Mutating an antibody Fv against a bacterial DUF427 domain-containing protein

The target, a bacterial DUF427 domain-containing protein: MATARWNGEIIAESDDTRIVEGNHYFPIESVSPDYLRPSETTTVCSWKGTASYYTLHVGGEDNPDAAWYYADPKPEAAQIKGYVAFWKGVEVTG

The starting antibody Fv: VH: QVQLVQSGAEVKKPGASVKVSCKAFGYKFSKFNMHWVRQAPGQGLEWVGWIGRSGVLTNYAQKFQGRVTMTRDTSISTAYMELSRLRSDDTAVYYCARLVAWIRYKAIWGQGTMVTVSS VL: DIQMTQSPSSVSASVGDRVTIACRASESIRGYLNWYQQRPGKAPQLLIYAASNLESGVPSRFSGSGSGTDFTLTINSLQPEDFATYYCQQSYDAPYTFGGGTKLEIK

In silico complex, binder last:
């Protein structure tokens, strides 16, 4: 069971995360949708493709771009298509 | 089937308290926040507050601060709203709801609980 | 708190008409706006989320538009079953406030 926590709340919790480069990637259905906000930020990874981001919004506070995902990853990252990973002070355990 | 089932109608006197329950069926209760919304007779919808999926974080509309307490018990998939120091203008139908913000999932409303406050 | 101002408060229209309902936020809510339909004696039902996305099972004659502070719900080719009250709600920041409602009466 992997758990992502921020600002006193569980953001995501799943037994079905996938670990890539030390990051837990959570199935989108395991992520609390009330805490996600869109972001226009993208970055490019040479072997995973283009990452899109969410801002976390919890308890009236924003954590900009604290979640990322690959909507259309390159073949070598197909296993994490649409899965969400967290950084920027989000505590991931498990 | 996904649904929220609320406790039955209540009649209270001014100054009393009421606790409304909301039991979830057909989805992973612990993955979602729960909202409470009320509607006085003939009036519009009014957001009361929400409780986070873990039960730790709550947020209440300012007019209910100090009078409302929201809790949840994941072991029985049930959320609660307790409103104290009731007044006649608290007479309303109280709904629990799983609402959406941005990412689509099915929004679910309870059937509503009529709370009547009269002397 | 973000205030949501909905207009008109009521409207009478005929079957087949096009109806537009406006919702204004007191500050930017970006695209975080939901529209609900409430039939008499029933709980509200989600029509549109994130300003413009139709909920599953909602007829295509319903559409939503807008961003920032100004939003509209449009019903094209009004049907008898569309008699209801409509509410907007911002989902950007708590308290997640509702508009005052628009009662749609069909003649």
């Amino acid at each position: 069971m992997a758990t992502a926590r921020w600002n006193g709340e569980i953001i995501a919790e799943s037994d079905d995360t996938r670990i890539v480069e030390g990051n837990h990637y959570f199935p989108i259905e395991s992520v609390s949708p009330d805490y996600l906000r869109p972001s226009e930020t993208t970055t490019v990874c040479s072997w995973k493709g283009t990452a899109s981001y969410y801002t976390l919004h919890v308890g009236g506070e924003d954590n900009p771009d604290a979640a990322w995902y690959y909507a259309d990853p390159k073949p070598e990252a197909a296993q994490i298509k649409g899965y969400v990973a967290f950084w920027k002070g989000v505590e991931v355990t498990g | 089937q996904v649904q929220l089932v609320q406790s039955g109608a209540e009649v209270k006197k001014p100054g009393a308290s009421v606790k409304v329950s909301c039991k979830a069926f057909g989805y992973k209760f612990s993955k979602f926040n729960m909202h409470w919304v009320r509607q006085a007779p003939g009036q519009g919808l009014e957001w009361v507050g929400w409780i986070g999926r873990s039960g730790v974080l709550t947020n209440y509309a300012q007019k209910f601060q100090g009078r409302v307490t929201m809790t949840r018990d994941t072991s029985i998939s049930t959320a609660y709203m307790e409103l104290s120091r009731l007044r006649s203008d608290d007479t309303a139908v109280y709904y629990c709801a799983r609402l959406v913000a941005w990412i689509r999932y099915k929004a679910i409303w309870g059937q509503g609980t009529m709370v009547t406050v009269s002397s | 708190d973000i205030q949501m101002t909905q207009s008109p408060s009521s409207v009478s229209a005929s079957v087949g008409d096009r109806v537009t309902i406006a919702c204004r936020a007191s500050e930017s809510i970006r695209g975080y706006l939901n529209w609900y339909q409430q039939r008499p004696g029933k709980a509200p039902q989600l029509l549109i989320y994130a300003a413009s996305n139709l909920e599953s099972g909602v007829p295509s004659r319903f559409s939503g538009s807008g961003s920032g502070t100004d939003f509209t719900l449009t019903i094209n080719s009004l049907q008898p079953e569309d008699f209801a009250t409509y509410y907007c709600q911002q989902s950007y920041d708590a308290p997640y406030t509702f508009g005052g409602g628009t009662k749609l009466e069909i003649k």

Numbering runs sequentially along each chain. Antibody residues are marked heavy-chain or light-chain. The site on the target comprises Gly8 to Ala12, mostly strand; Glu29 to Pro38, running from a helix through a loop into a short strand; and Tyr54 with His57 to Gly60.

At the start, heavy-chain CDR-H1 lies along target Ser32 to Tyr35, CDR-H2 meets the Glu9 strand, and CDR-H3 covers Pro33, Leu36, Pro38 and Tyr54. The light chain reaches target Arg37, Pro38 and His57. All structures and outcomes here are computed rather than measured, so every binding effect is a prediction.

Q: Could you tell me how binding shifts, if at all, with heavy-chain Lys31→Asp + light-chain Tyr92→Arg?

A: Predicted binding shifts downward from the parent sequence, meaning the best design so far. In the parent, heavy-chain Lys31 has a backbone hydrogen bond with target Ser32, and light-chain Tyr92 has one with target Arg37. The variant cannot be placed reliably. Repulsion from like charges on target Glu29 or Arg37 is a possible cause.

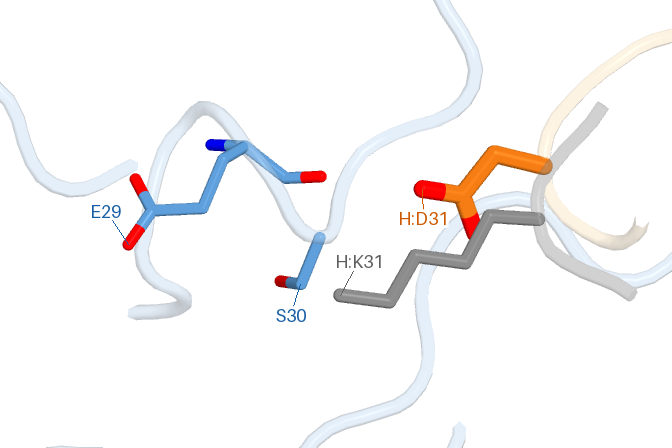
Heavy-chain Lys31→Asp is shown near target Glu29 and Ser30, with the old side chain gray, the new one orange and target residues blue. Only one of the repeated predictions is pictured each time, with dashes for its possible hydrogen bonds; only those that persist from model to model count as bonds in the text.

Q: Tighter or looser binding after heavy-chain Leu57→Phe + light-chain Tyr32→Asn?

A: Much looser, by prediction. Heavy-chain Leu57 originally rests against target Glu9 and makes a backbone hydrogen bond to it, while light-chain Tyr32 covers target Arg37 and Pro38. No dependable complex emerges, so the effects of added bulk at one position and a lost ring at the other remain unresolved.

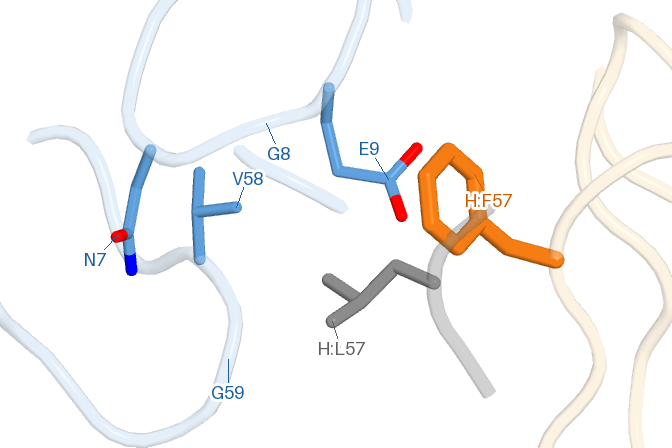
Heavy-chain Leu57→Phe is shown with target Asn7, Gly8, Glu9, Val58 and Gly59.

Q: Does heavy-chain Gly52→Asn + heavy-chain Ser54→Lys reduce binding to the target?

A: Yes, it greatly reduces predicted binding. The glycine only grazes target Glu9 and Tyr35, while the serine hydrogen-bonds to Glu9. Lysine might seem a natural partner for glutamate, but the variant has no convincing binding position. This part of CDR-H2 may need small residues to approach the strand.

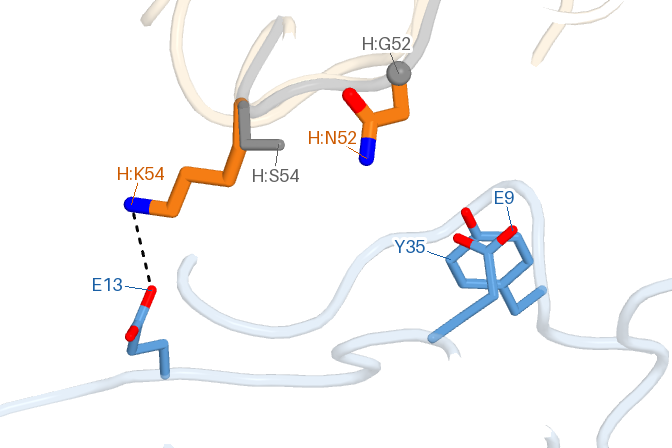
Heavy-chain Gly52→Asn + Ser54→Lys is shown with target Glu9, Glu13 and Tyr35, the old binder overlaid on the new pose.

Q: May I ask whether heavy-chain Lys31→Leu + light-chain Tyr32→Phe is bad news for binding?

A: No, it is very good news for predicted binding, and this becomes the parent sequence. Heavy-chain Leu31 keeps the backbone bond to target Ser32 and adds packing along Ser30, Val31, Ser32 and Pro33. Light-chain Phe32 covers target Arg37 and Pro38 as tyrosine did. At target Glu9, heavy-chain Arg53 gains packing while heavy-chain Leu57 loses its hold. Compact, nonpolar leucine plausibly fits the end of the helix better than flexible, charged lysine, though neither mutation is tested alone.

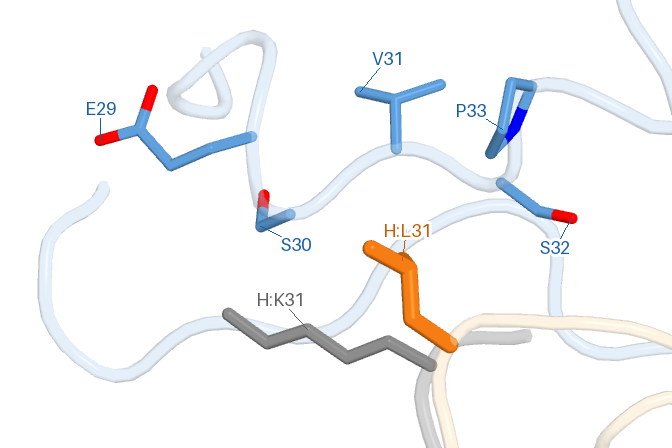
Heavy-chain Lys31→Leu is shown with target Glu29 through Pro33.

Q: Relative to the parent sequence, is heavy-chain Arg53→Lys + light-chain Phe32→Ser a tighter or a looser binder?

A: Far looser, as modelled. Heavy-chain Arg53 lies against target Glu9, Ile10, Ser32 and Tyr35, with hydrogen bonds to Glu9 and the Ile11 backbone. The light-chain mutation removes the ring over target Arg37 and Pro38. The new contacts are uncertain, and either change could be responsible.

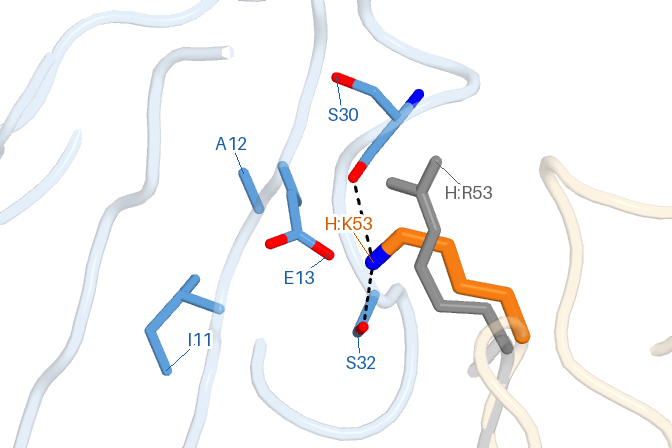
Heavy-chain Arg53→Lys is shown with target Ile11, Ala12, Glu13, Ser30 and Ser32, the old binder overlaid on the new pose.

Q: Can you tell me if light-chain Phe32→Leu compromises binding?

A: No, predicted binding is about intact, and the parent sequence stays. Phenylalanine sits against target Arg37 and Pro38, whereas leucine merely brushes Arg37. The ring's packing therefore seems dispensable, at least with leucine in its place.

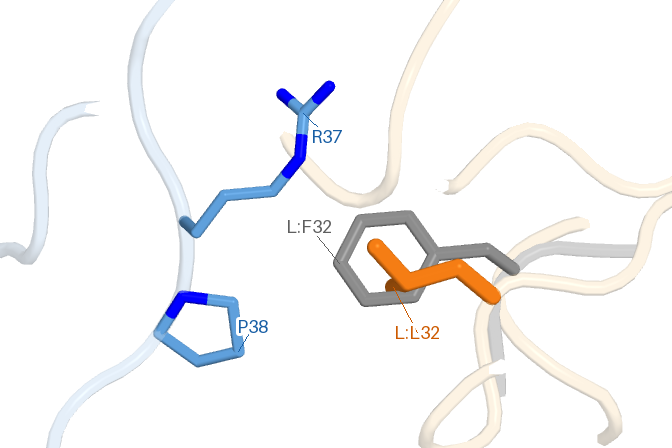
Light-chain Phe32→Leu is shown with target Arg37 and Pro38.

Q: How does binding shift, if at all, with heavy-chain Trp102→Ile?

A: It shifts downward in the prediction. This CDR-H3 tryptophan spans target Leu36, Arg37, Pro38 and Tyr54. Isoleucine reaches only Pro33 and Leu36, and heavy-chain Ile103 loses its contact with target Pro33. Being hydrophobic is apparently not enough: the broad indole ring covers a surface that a small branched side chain cannot.

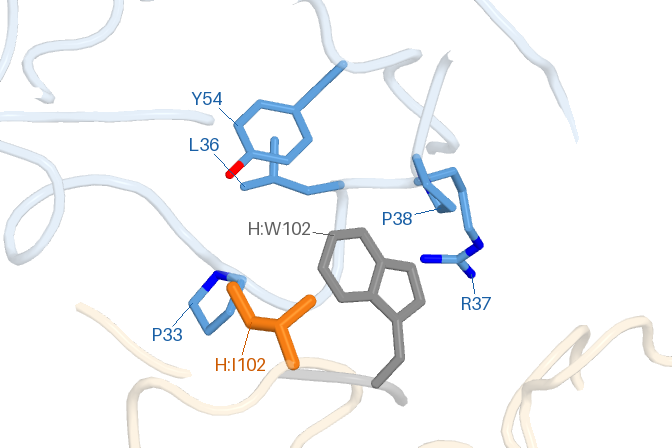
Heavy-chain Trp102→Ile is shown with target Pro33, Leu36, Arg37, Pro38 and Tyr54.

Q: Tighter or looser binding after heavy-chain Ala107→Asn + light-chain Arg30→Asp?

A: Neither, really, by prediction, so the parent sequence is kept. Heavy-chain position 107 has no lasting target contact with either residue. Light-chain Arg30 skims target Pro38, and aspartate gives up even that. Both positions seem too peripheral for these changes in polarity and charge to matter.

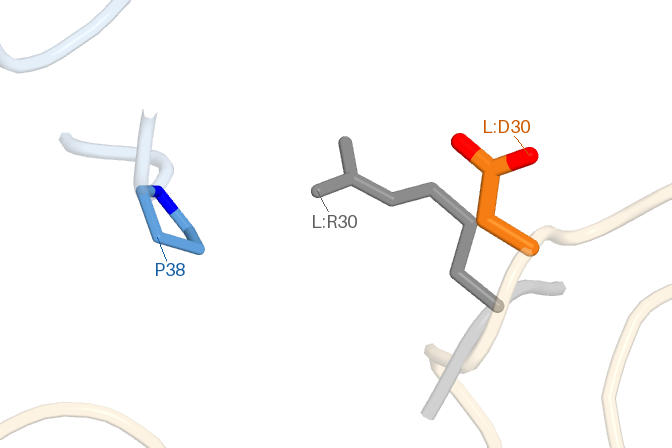
Light-chain Arg30→Asp is shown with target Pro38.

Q: Does heavy-chain Trp102→Leu + heavy-chain Ile103→Pro reduce binding?

A: Yes, computed binding falls sharply. Leucine contacts target Pro33 and Leu36, giving up tryptophan's reach to Arg37, Pro38 and Tyr54. Proline loses isoleucine's packing against target Pro33 and Leu36. Elsewhere, light-chain Asp93 gains packing with target His57, and heavy-chain Arg53 loses it with target Glu9. The missing indole probably contributes, as it seems to with heavy-chain Trp102→Ile.

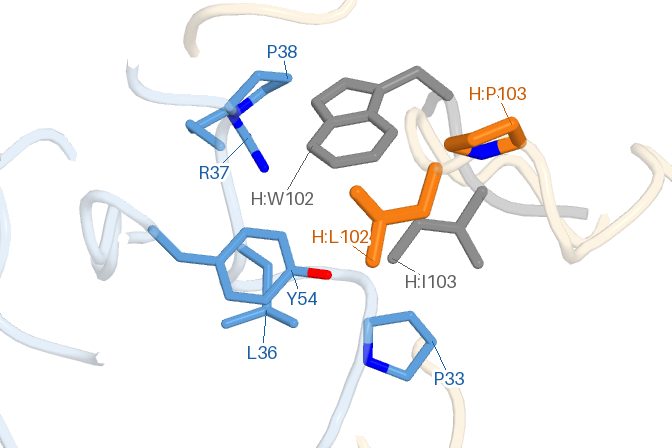
Heavy-chain Trp102→Leu + Ile103→Pro is shown with target Pro33, Leu36, Arg37, Pro38 and Tyr54.

Q: Is heavy-chain Ser54→Phe + light-chain Tyr92→Trp bad news for binding?

A: Yes, very bad news in the model. The parent's serine hydrogen-bonds to target Glu9 and touches Ile10, and its tyrosine makes a backbone bond to target Arg37. The variant yields no trustworthy arrangement. Losing a small hydrogen-bonding side chain beside Glu9 could explain both this and the earlier lysine result, but each comes with a second mutation.

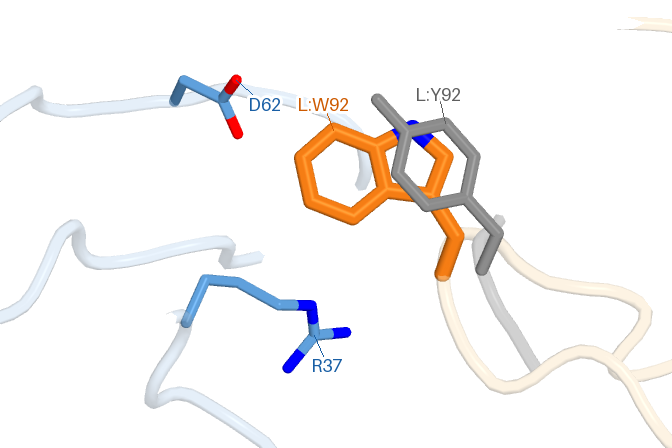
Light-chain Tyr92→Trp is shown with target Arg37 and Asp62.

Q: Compared with the parent sequence, is heavy-chain Ile103→Pro + light-chain Phe32→Tyr tighter or looser?

A: Neither; predicted affinity roughly matches the parent, which stays. Proline again gives up target Pro33 and Leu36, tyrosine preserves the packing at Arg37 and Pro38, and light-chain Asp93 loses its hydrogen bond to target His57. Unless the mutations offset each other, both are tolerated. That points to heavy-chain Trp102→Leu as the main cost in the earlier proline trial, and to heavy-chain Leu31 as the main source of the earlier gain.

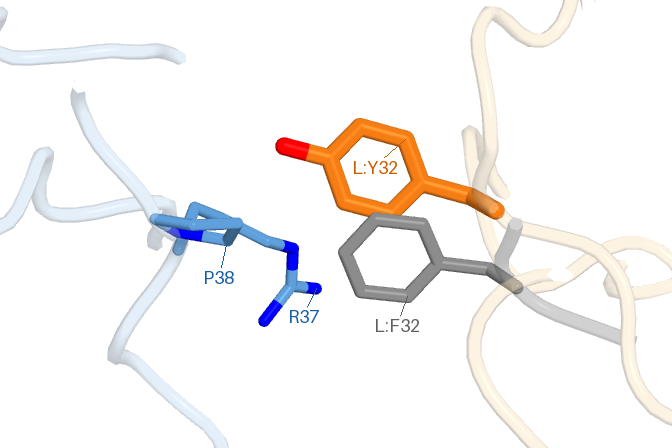
Light-chain Phe32→Tyr is shown with target Arg37 and Pro38.

Q: Does heavy-chain Leu31→Phe compromise binding?

A: Yes, predicted binding is badly compromised. Leucine follows target Ser30 through Pro33, whereas phenylalanine contacts Glu29 and Ser30 and loses the backbone bond to Ser32. Heavy-chain Arg53 also lets go of target Glu9. A hydrogen bond from heavy-chain Asn33 to target Asp34 and packing of heavy-chain Leu57 against Glu9 appear but do not compensate. The ring is probably too bulky for leucine's niche.

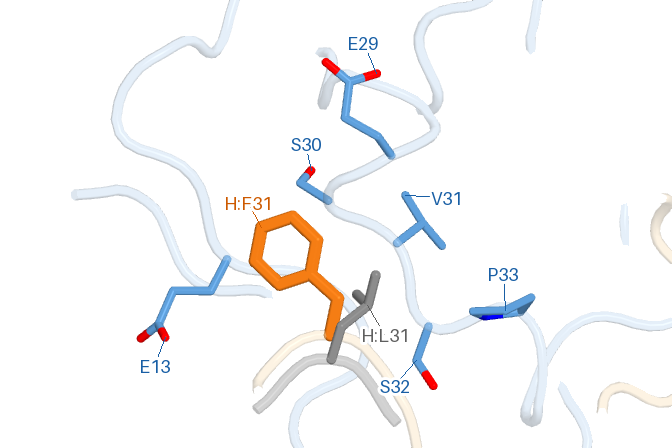
Heavy-chain Leu31→Phe is shown with target Glu13 and Glu29 through Pro33.

Q: Could you say how binding shifts, if at all, with heavy-chain Arg53→Lys alone?

A: Predicted binding shifts far downward. Arginine links the target's Glu9 to Ile11 strand with Ser32 and Tyr35, and with lysine no clear docking position is found. Positive charge alone seems insufficient. Arginine's longer reach and flat guanidinium group, rich in hydrogen-bond donors, are the likely advantages.

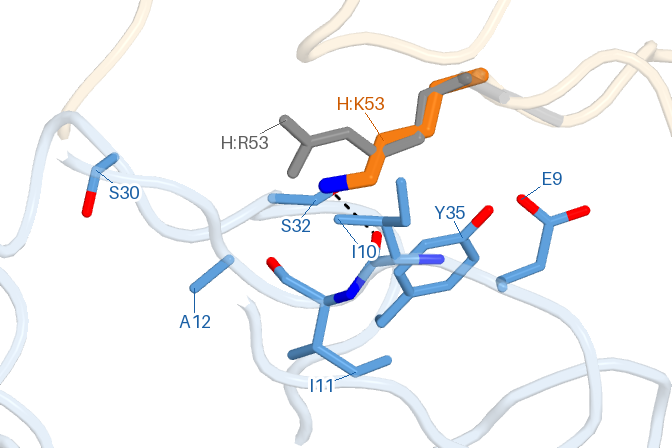
Heavy-chain Arg53→Lys is shown with target Glu9 through Ala12, Ser30, Ser32 and Tyr35.

Q: Tighter or looser binding after heavy-chain Gly52→Ser + heavy-chain Trp102→Pro?

A: Much looser, as computed. Serine adds a side chain where glycine grazes target Glu9 and Tyr35. Proline removes the indole from target Leu36, Arg37, Pro38 and Tyr54 and may also distort CDR-H3. The resulting interface is too uncertain to read, though the loss fits the other replacements of this tryptophan.

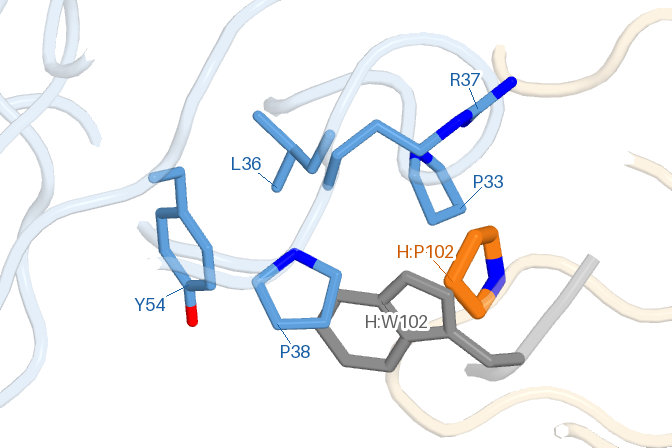
Heavy-chain Trp102→Pro is shown with target Pro33, Leu36, Arg37, Pro38 and Tyr54.

Q: Does heavy-chain Leu57→Ala reduce binding?

A: Yes, it is predicted to reduce it greatly. Leucine only lightly meets target Gly8, Glu9, Val58 and Gly59, and alanine actually settles against Glu9, so the local contacts do not explain the drop. However, heavy-chain Arg53 loses its backbone bond and packing with target Glu9, and heavy-chain Leu31 loses target Val31. The leucine may help position the neighboring loops.

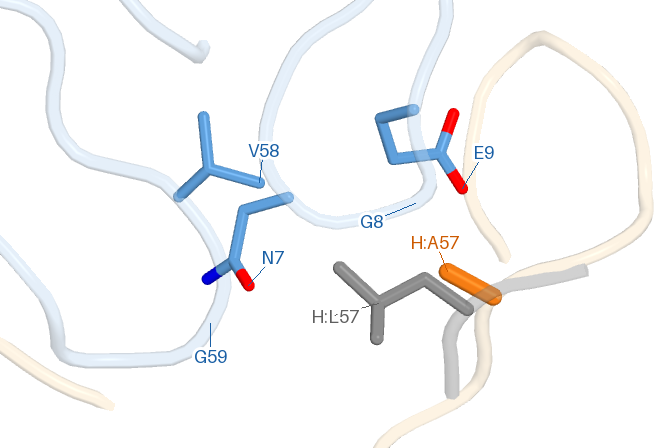
Heavy-chain Leu57→Ala is shown with target Asn7, Gly8, Glu9, Val58 and Gly59.

Q: May I ask whether heavy-chain Asn33→Gly is bad news for binding?

A: No, it is good news for predicted binding, and this becomes the parent sequence. Asparagine lies against target Asp34 and Tyr35 and hydrogen-bonds to Tyr35. Glycine retains only the backbone bond to Asp34, but heavy-chain Trp50 now packs against target Tyr35. Removing the side chain seems to make room for an aromatic contact worth more than the polar one it replaces.

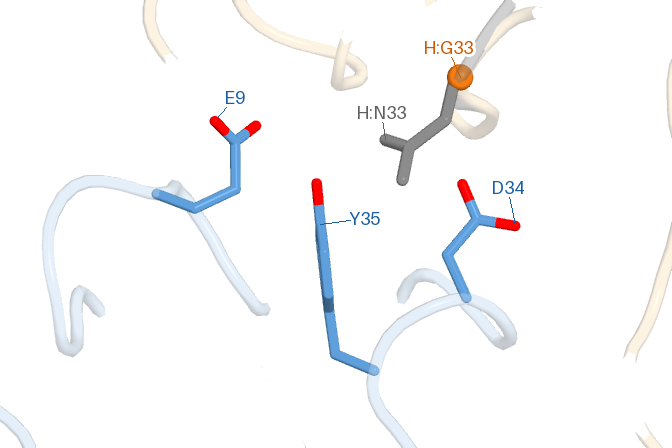
Heavy-chain Asn33→Gly is shown with target Glu9, Asp34 and Tyr35.

Q: Relative to the parent sequence, is heavy-chain Gly33→Ile + heavy-chain Arg53→Phe a tighter or a looser binder?

A: Far looser, by prediction. Isoleucine puts bulk back where glycine bonds to target Asp34, and phenylalanine lacks arginine's side-chain donors for the target's Ile11 backbone. Either could disrupt the fit, and the modelled placement is too doubtful to distinguish them.

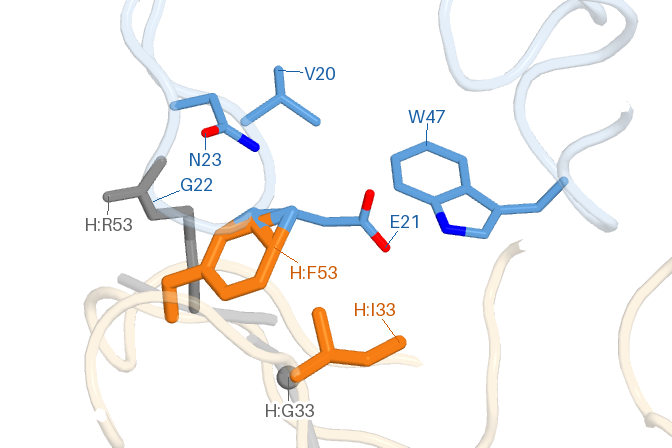
Heavy-chain Gly33→Ile + Arg53→Phe is shown with target Val20 through Asn23 and Trp47, the old binder overlaid on the new pose.

Q: Can you tell me if heavy-chain Arg53→Phe alone compromises binding?

A: Yes, predicted binding is severely compromised. Arginine's contacts with target Glu9, Ile10, Ile11, Ser32 and Tyr35 give way to a complex that cannot be modelled with confidence. A flat ring without donors fares poorly, as does charged lysine, suggesting that this spot needs arginine's shape and hydrogen bonding together.

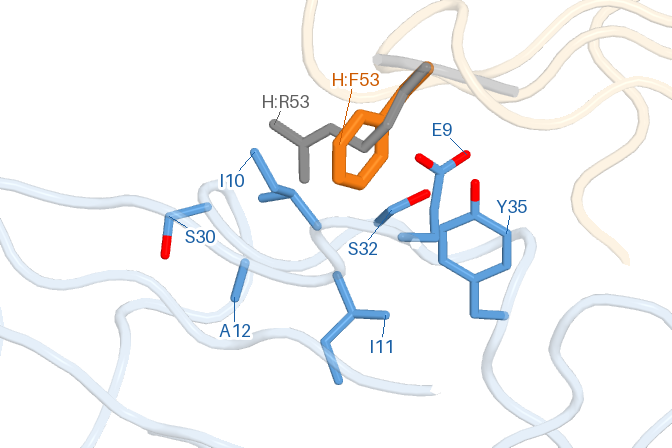
Heavy-chain Arg53→Phe is shown with target Glu9 through Ala12, Ser30, Ser32 and Tyr35.

The best design carries heavy-chain Lys31→Leu + heavy-chain Asn33→Gly + light-chain Tyr32→Phe. It is predicted to bind far better than the start, with moderate confidence in the modelled interface.

Its sequence: VH: QVQLVQSGAEVKKPGASVKVSCKAFGYKFSLFGMHWVRQAPGQGLEWVGWIGRSGVLTNYAQKFQGRVTMTRDTSISTAYMELSRLRSDDTAVYYCARLVAWIRYKAIWGQGTMVTVSS VL: DIQMTQSPSSVSASVGDRVTIACRASESIRGFLNWYQQRPGKAPQLLIYAASNLESGVPSRFSGSGSGTDFTLTINSLQPEDFATYYCQQSYDAPYTFGGGTKLEIK

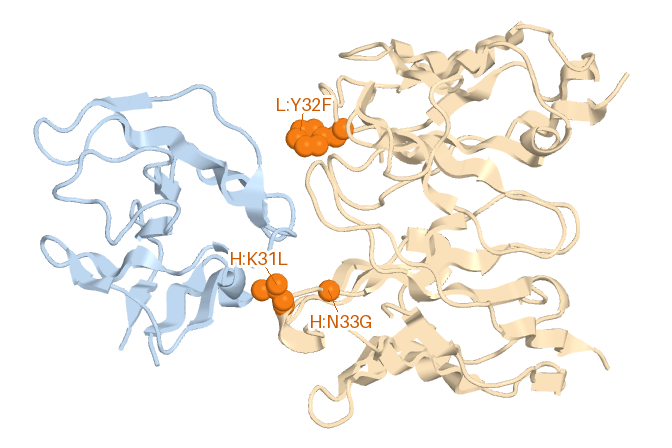
The final complex is shown with the target pale blue, the binder pale orange and side chains that differ from the start as orange spheres.

The predictions favor an interface carried mainly by the heavy chain. They favor a medium-sized aliphatic side chain, leucine, at heavy-chain 31 against target Ser30 to Pro33, and glycine at heavy-chain 33, which seems to let heavy-chain Trp50 reach target Tyr35. They favor arginine at heavy-chain 53 to bond with the Glu9 to Ile11 strand, and broad tryptophan at heavy-chain 102 across target Leu36 to Pro38 and Tyr54. Heavy-chain Leu57 is worth keeping despite its slight contact. Small residues at heavy-chain 52 and 54 also look preferable, though only paired mutations support this.

Light-chain 32 accepts leucine as well as phenylalanine or tyrosine, and light-chain 30 and heavy-chain 103 and 107 appear tolerant. In the heavy chain, the predictions argue against phenylalanine at 31, alanine at 57, a smaller aliphatic residue at 102, and replacing Arg53, even with lysine.